The target is PTS sugar transporter subunit IIA from an Alphaproteobacteria bacterium.

Target sequence: MKGFVMLKDLTFDLVLTDLKAQTQRKSLREIAGTLAGASGLDPAVLARLFIYKEKRQRSAIGRGVAIVDLQSIRVVRPLLALAVLDHSVDFRAPDGRGVDLVAALLSPLKDGPVHLQKISGVSRLLRDDILCESLRMAKDPDAVRLLLMRPEQRLSAA

Starting nanobody, numbered sequentially along the chain: QVQLVESGGGLVQPGGSLRLSCAASGFTDSIKLYAWFRQAPGKEREGVSWLNSRGGRTTYVDSVKDRFTISRHNANNTVYLQMNMLKPEDTAIYYCAAGTSSGYLWDPSVYDYWGQGTQVTVSS

Predicted starting complex, target first:
């Protein structure tokens, strides 16, 4: 991927910490509600779309991480969120681990390849197990934002 | 105040094993994270393994994954690093660290308490 610089294009717009949901369905509803509030979408509709997509395509990628994504004609700009769950939640992950980190990307339908590039960048960022555990240990959203603000430094240090 | 004392270092042949111990004493109830770092001659101190005292989650750098195991025995307030299949590149001074605040776990400044270090040498 010559010229592909995913870290330059990653901005986490939303951070959720201390999510108490104990099931995948409740986790997705809570995340969708926050995304809907930030984008002006109907939270119940967005939650149903995330849950429906999950049934068709598993979001968990292992190591306690899930990446959920949607594109919609009603979305005017991309929104990227990171959610830290208070409990490990069963997402039927390929490695059998419960999920406690969820990245969620909501994009305009027109973003096509850019949407996929952002998903790949998030996946690469969250392959850093040290970053992931640092995110899990973070006490509040500001601590999470600080951890995410230095992707070049953290990636070069790994 | 917390004090950390490492032990168990030594000389071992490649493929061998060692178990490092880190005895913690003092006001340890506030400790949320234990870690092992190592420093080879002429290199910067680098993280090796982490144990979250809440729930017992463990994390490892890729170079030691499946060879090293961090554990904690609550009864004697001791953190261990079991090191198997040792390689010459594992040669370093190993330090136990403990912290109460959050931050990037690789960053040594996250840790409030450090031990004196114990030497591990892997050579034929």
């Amino acid at each position: 991927m010559k010229g592909f610089v995913m870290l330059k294009d990653l901005t986490f717009d939303l951070v959720l910490t201390d999510l108490k949901a104990q099931t995948q369905r409740k986790s997705l509803r809570e995340i969708a509600g926050t995304l809907a509030g930030a984008s002006g979408l109907d939270p119940a509709v967005l939650a149903r779309l995330f849950i429906y997509k999950e049934k068709r395509q598993r979001s968990a990628i292992g190591r306690g991480v899930a990446i959920v994504d949607l594109q919609s004609i009603r979305v005017v700009r991309p929104l990227l969120a990171l959610a830290v769950l208070d409990h490990s939640v069963d997402f039927r992950a390929p490695d059998g681990r419960g999920v406690d980190l969820v990245a969620a990307l909501l994009s305009p339908l027109k973003d096509g390849p850019v949407h996929l590039q952002k998903i790949s960048g998030v996946s690469r960022l969250l392959r850093d197990d040290i970053l992931c555990e640092s995110l899990r240990m973070a006490k509040d959203p500001d601590a999470v934002r600080l951890l995410l603000m230095r992707p070049e430094q953290r990636l070069s240090a790994a | 105040q917390v004090q950390l004392v490492e032990s168990g270092g030594g000389l071992v042949q490649p493929g061998g094993s060692l178990r490092l111990s880190c005895a913690a004493s003092g006001f340890t109830d506030s400790i949320k994270l234990y870690a092992w770092f190592r420093q080879a001659p002429g290199k910067e101190r680098e993280g090796v393994s982490w144990l979250n005292s809440r729930g017992g989650r463990t994390t490892y750098v890729d170079s030691v994954k499946d060879r090293f195991t961090i554990s904690r025995h609550n009864a004697n307030n001791t953190v261990y690093l079991q090191m198997n299949m040792l390689k010459p590149e594992d040669t370093a001074i190993y330090y136990c660290a403990a912290g109460t605040s959050s931050g990037y776990l690789w960053d040594p400044s996250v840790y409030d308490y450090w031990g004196q270090g114990t030497q591990v040498t892997v050579s034929s």

However plausible they look, all the structures and binding effects here are computed, not measured.

Problem: The binder's Leu33, in CDR1, only grazes the target's Met137. What does Leu33Ile do?

Solution: The design is a better predicted binder and becomes the incumbent. Ile33 rests against Met137, as does the binder's Leu105, and the binder's Gly103 gains a backbone hydrogen bond to the target's Ser134. Branching closer to the backbone probably suits the methionine and helps CDR3 settle.

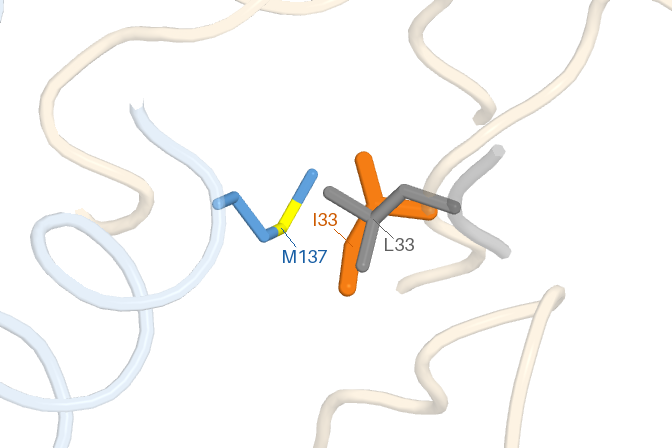
Leu33Ile beside the target's Met137, with the old side chain gray, the new one orange and target residues blue. In every panel, a dashed line is a polar contact in that particular model; some don't hold up in repeat predictions, and the text doesn't count them.

Problem: That backbone hydrogen bond to Ser134 is the contact made by Gly103, in CDR3. How does Gly103Val fare?

Solution: Predicted affinity is far lower, and no reliable binding mode emerges. Valine may crowd the site or resist a backbone shape that glycine adopts easily.

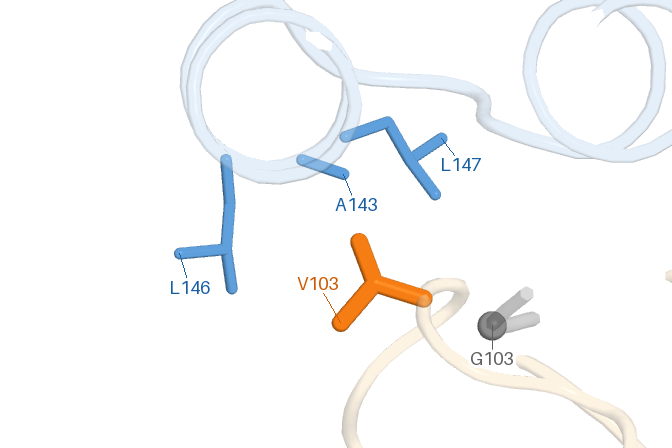
Gly103Val with the target's Ala143, Leu146 and Leu147.

Problem: Leu105, in CDR3, lies against the target's Glu133, Ser134 and Met137, and its backbone hydrogen-bonds to Ser134. What follows from Leu105Thr?

Solution: This design is predicted to bind much worse, and its placement is uncertain. Threonine, shorter and more polar, probably cannot cover the same stretch of helix.

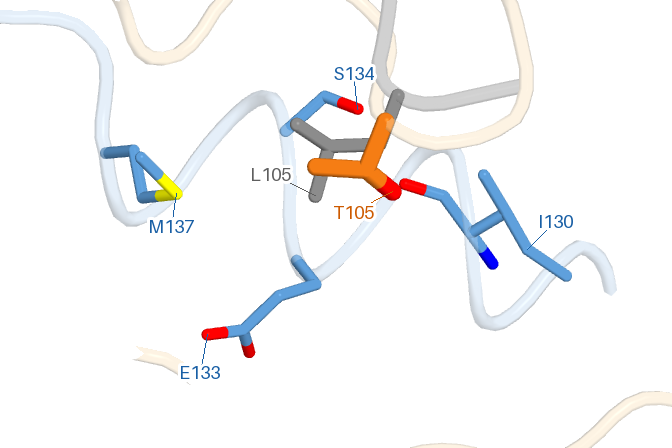
Leu105Thr laid onto the incumbent's pose, with the target's Ile130, Glu133, Ser134 and Met137.

Problem: Val110, also in CDR3, has no lasting contact with the target. Does Val110Ile matter?

Solution: The mutation is predicted to be helpful and joins Leu33Ile in the incumbent. Ile110 makes no lasting contact either, so the interface does not explain the gain.

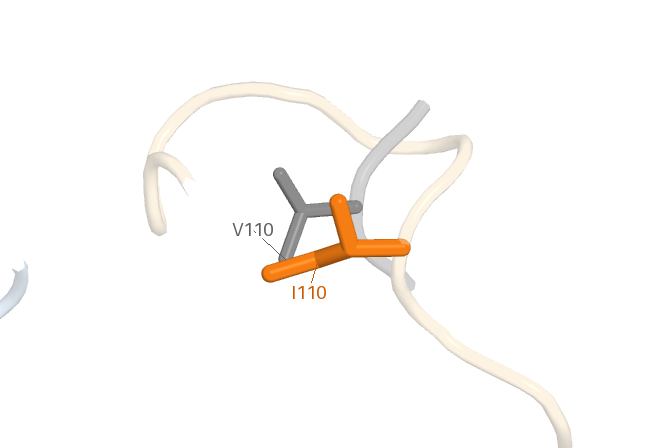
Val110Ile, with no target residue near enough to draw.

Problem: The binder's Tyr104, in CDR3, nestles against the target's Ile130, Leu131, Leu147 and Arg150. What happens with Tyr104Ser?

Solution: It is a far poorer predicted binder, with no dependable pose. Serine keeps a hydroxyl but gives up the ring that presumably fills this largely hydrophobic patch.

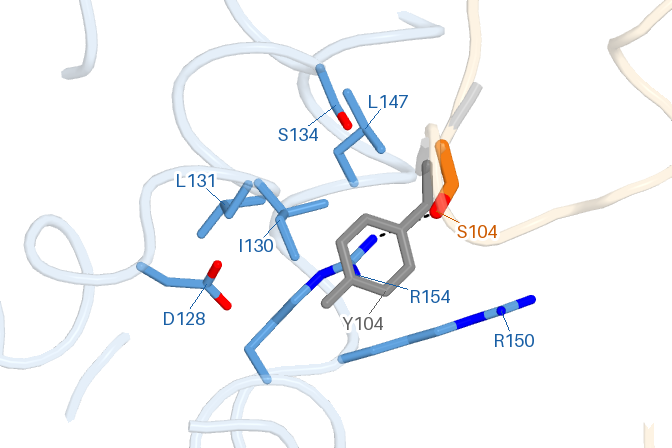
Tyr104Ser with target residues including Ile130, Leu131, Leu147 and Arg150.

Problem: Asparagine is larger than serine. How does Tyr104Asn do against the same patch?

Solution: Predicted affinity is again much lower, and the complex cannot be modelled with confidence. A small polar amide is probably a poor partner for leucine and isoleucine.

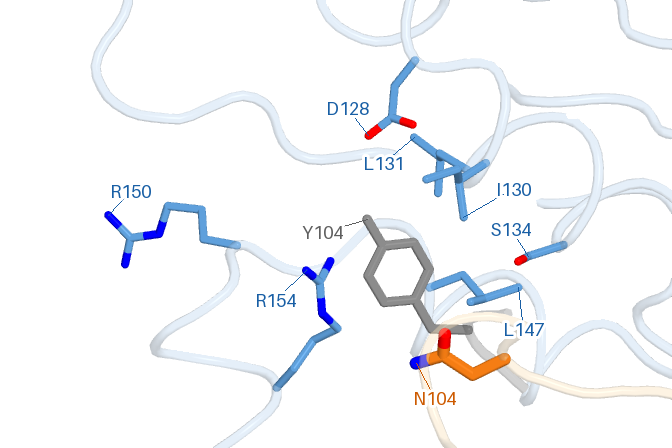
Tyr104Asn with target residues including Ile130, Leu131, Leu147 and Arg150.

Problem: The binder's Arg57, in CDR2, leans on the target's Glu133 and forms a salt bridge with it, while sitting near the target's positively charged Arg97 and Arg136. What about Arg57Lys?

Solution: The design is predicted to bind worse, so arginine stays. Lysine has the same contacts, salt bridge included, leaving the loss unexplained by them. Arginine's broad, flat tip may simply engage the glutamate better.

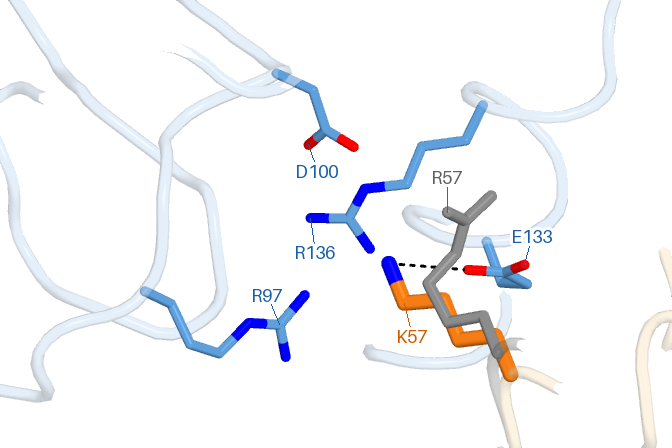
Arg57Lys with the target's Arg97, Asp100, Glu133 and Arg136.

Problem: Tyr104Phe removes only the hydroxyl from the ring that meets Ile130, Leu131, Leu147 and Arg150. What is the effect?

Solution: The mutation is predicted to be harmful, though less so than serine or asparagine. Phe104 keeps Leu147 and picks up the target's Leu146, but loses Ile130, Leu131 and Arg150. The ring seems to do much of the work, with the hydroxyl perhaps helping to position it.

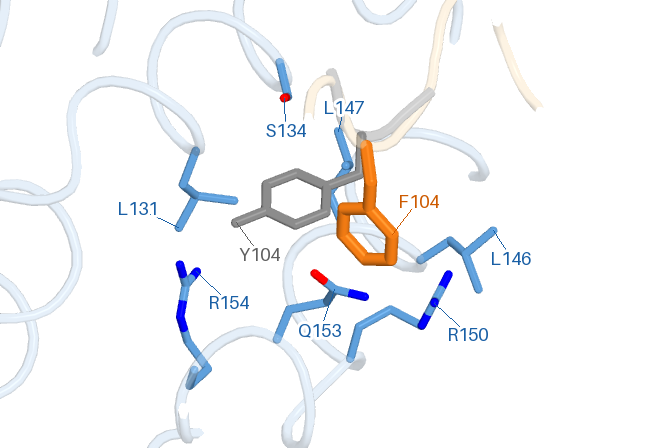
Tyr104Phe with target residues including Leu131, Leu146, Leu147 and Arg150.

Problem: Arg57Asp reverses the charge that pairs with the target's Glu133 and neighbors its Arg97 and Arg136. How does that play out?

Solution: Predicted affinity is far lower. The salt bridge is gone, and Asp57 puts a negative charge near Glu133. Complementing the glutamate appears to matter more than avoiding the arginines.

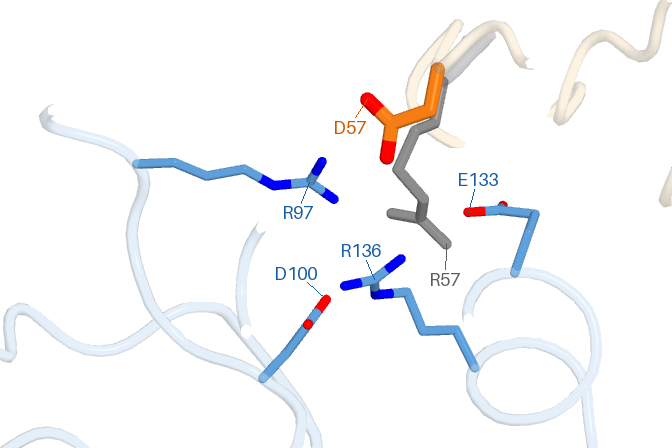
Arg57Asp with the target's Arg97, Asp100, Glu133 and Arg136.

Problem: The binder's Trp50, in CDR2, sits against the target's Ile130. What does Trp50Tyr bring?

Solution: This is a poorer predicted binder. Tyr50 leaves Ile130 to touch and hydrogen-bond with Glu133. The binder's Ser102 reaches Met137, but Ile33 and Leu105 both lose it. The new hydrogen bond apparently does not repay the lost hydrophobic contact.

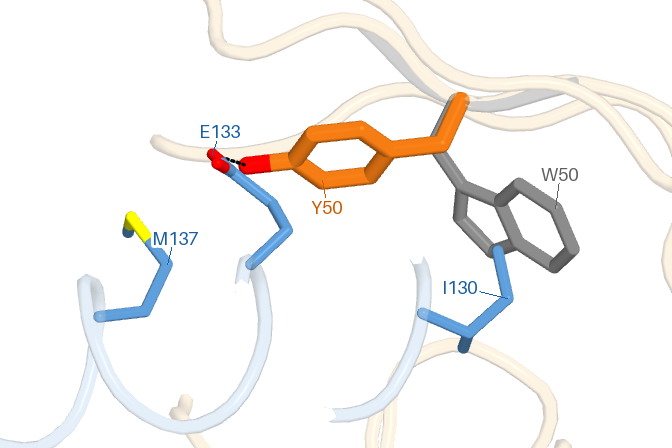
Trp50Tyr with the target's Ile130, Glu133 and Met137.

Problem: Arg57Tyr puts a neutral ring in place of the salt bridge to Glu133. Where does that lead?

Solution: The design is predicted to bind far worse, without a trustworthy pose. Together with the lysine and aspartate results, this suggests that the position needs positive charge, preferably in arginine's shape.

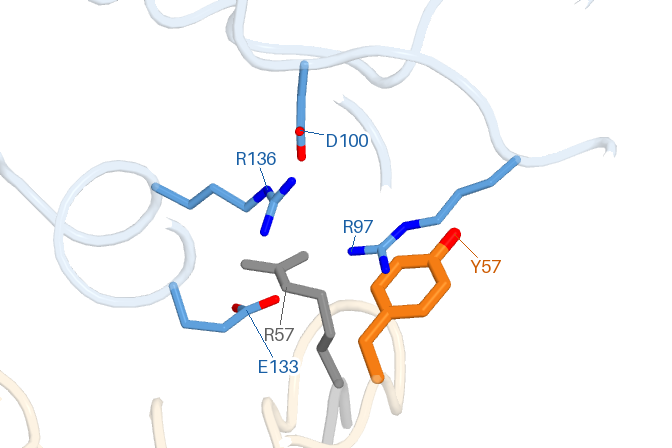
Arg57Tyr with the target's Arg97, Asp100, Glu133 and Arg136.

Problem: Trp50Leu offers the target's Ile130 an aliphatic neighbor instead of an aromatic one. How does it compare?

Solution: Predicted affinity is lower. Leu50 still touches Ile130, so merely reaching it is not enough. Tryptophan's large ring system probably fills the space better than leucine or tyrosine.

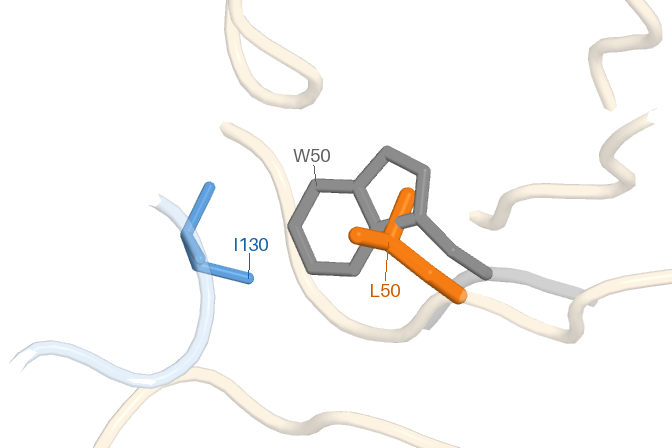
Trp50Leu with the target's Ile130.

Problem: The incumbent's Ile33 rests on the target's Met137. What comes of Ile33Glu?

Solution: The mutation is predicted to be very harmful, and no clear binding mode is found. A charged carboxylate is likely costly to bury against methionine.

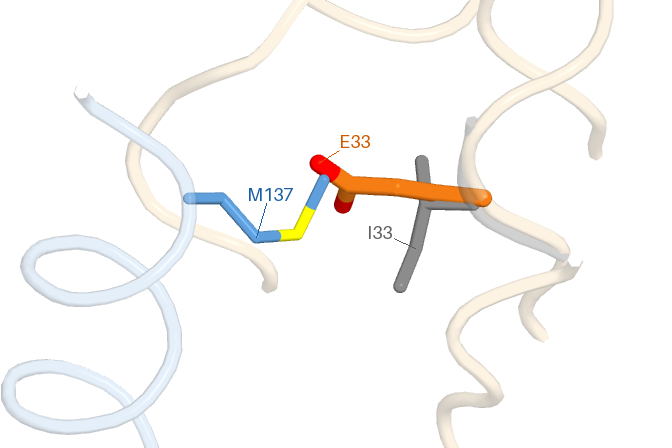
Ile33Glu laid onto the incumbent's pose, with the target's Met137.

Problem: The binder's Thr59, in CDR2, contacts the target's Asp129 and Ile130. Thr59Ser removes one methyl group; what is the result?

Solution: It is a much poorer predicted binder, and its position on the target is unresolved. The methyl may fit against Ile130, or threonine's branching may steady the local backbone.

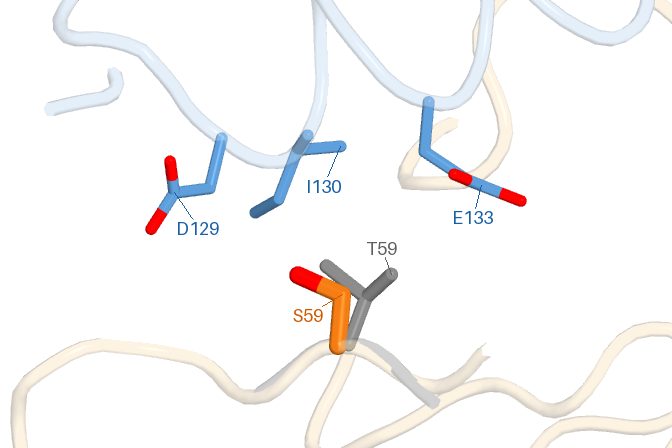
Thr59Ser laid onto the incumbent's pose, with the target's Asp129, Ile130 and Glu133.

Problem: The binder's Trp106, in CDR3, also lies against Ile130. What does Trp106Pro do?

Solution: The design is predicted to bind better and becomes the incumbent. Pro106 keeps the Ile130 contact. The binder's Ser102 now meets Met137 while Leu105 loses it, and Tyr104 trades the target's Arg150 for Arg154. Proline may stiffen the loop in a useful shape while still offering a nonpolar surface.

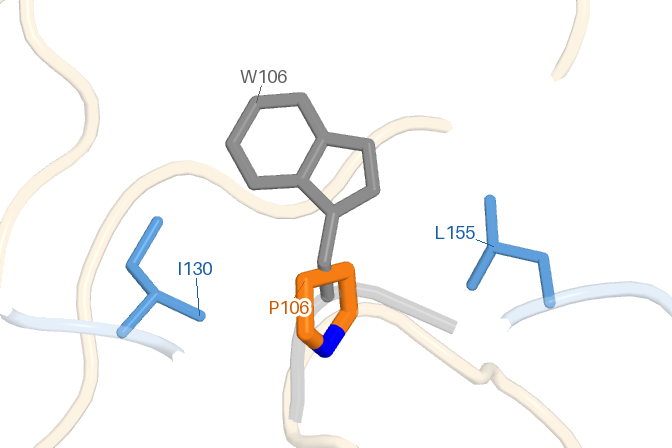
Trp106Pro with the target's Ile130 and Leu155.

The best design overall is Leu33Ile + Trp106Pro + Val110Ile, a far better predicted binder than the start, with a confidently modelled interface.

Final sequence: QVQLVESGGGLVQPGGSLRLSCAASGFTDSIKIYAWFRQAPGKEREGVSWLNSRGGRTTYVDSVKDRFTISRHNANNTVYLQMNMLKPEDTAIYYCAAGTSSGYLPDPSIYDYWGQGTQVTVSS

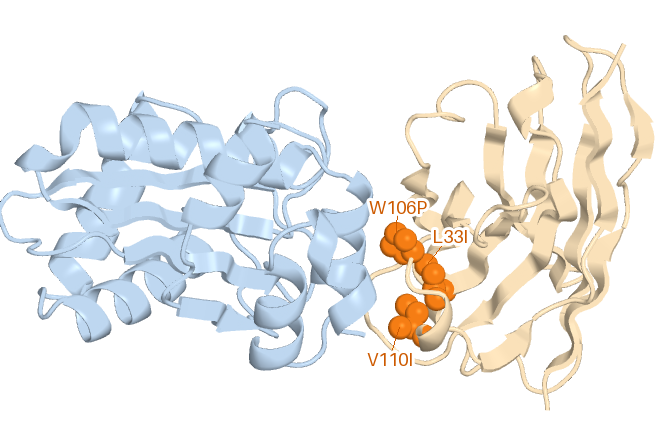
The final complex, with the target pale blue, the binder pale orange and the side chains that differ from the start as orange spheres.

The predictions favor a binder that covers the target's helical surface from Asp129 to Met137 with closely fitting, mostly nonpolar groups. Around the target's Ile130, that means Trp50, Thr59 and Pro106. Its Met137 suits Ile33, and its Ser134 takes a backbone hydrogen bond from Leu105, whose side chain lies along the helix. The binder's Tyr104 extends the interface from Ile130 to the target's Leu147, Arg154 and Leu155. Glycine is favored at binder position 103, as is isoleucine at 110, away from the interface.

The target's acidic residues have polar or positive partners in the model: Arg57 and Asn52 for Glu133, and the framework's Lys65 for Asp129, although only Arg57 is tested by mutation. The predictions argue against small polar residues at binder positions 104 and 105, negative charge at 33 or 57, and added bulk at 103. Even conservative swaps are predicted to cost affinity at 50, 57, 59 and 104, where exact shape seems to count alongside chemistry.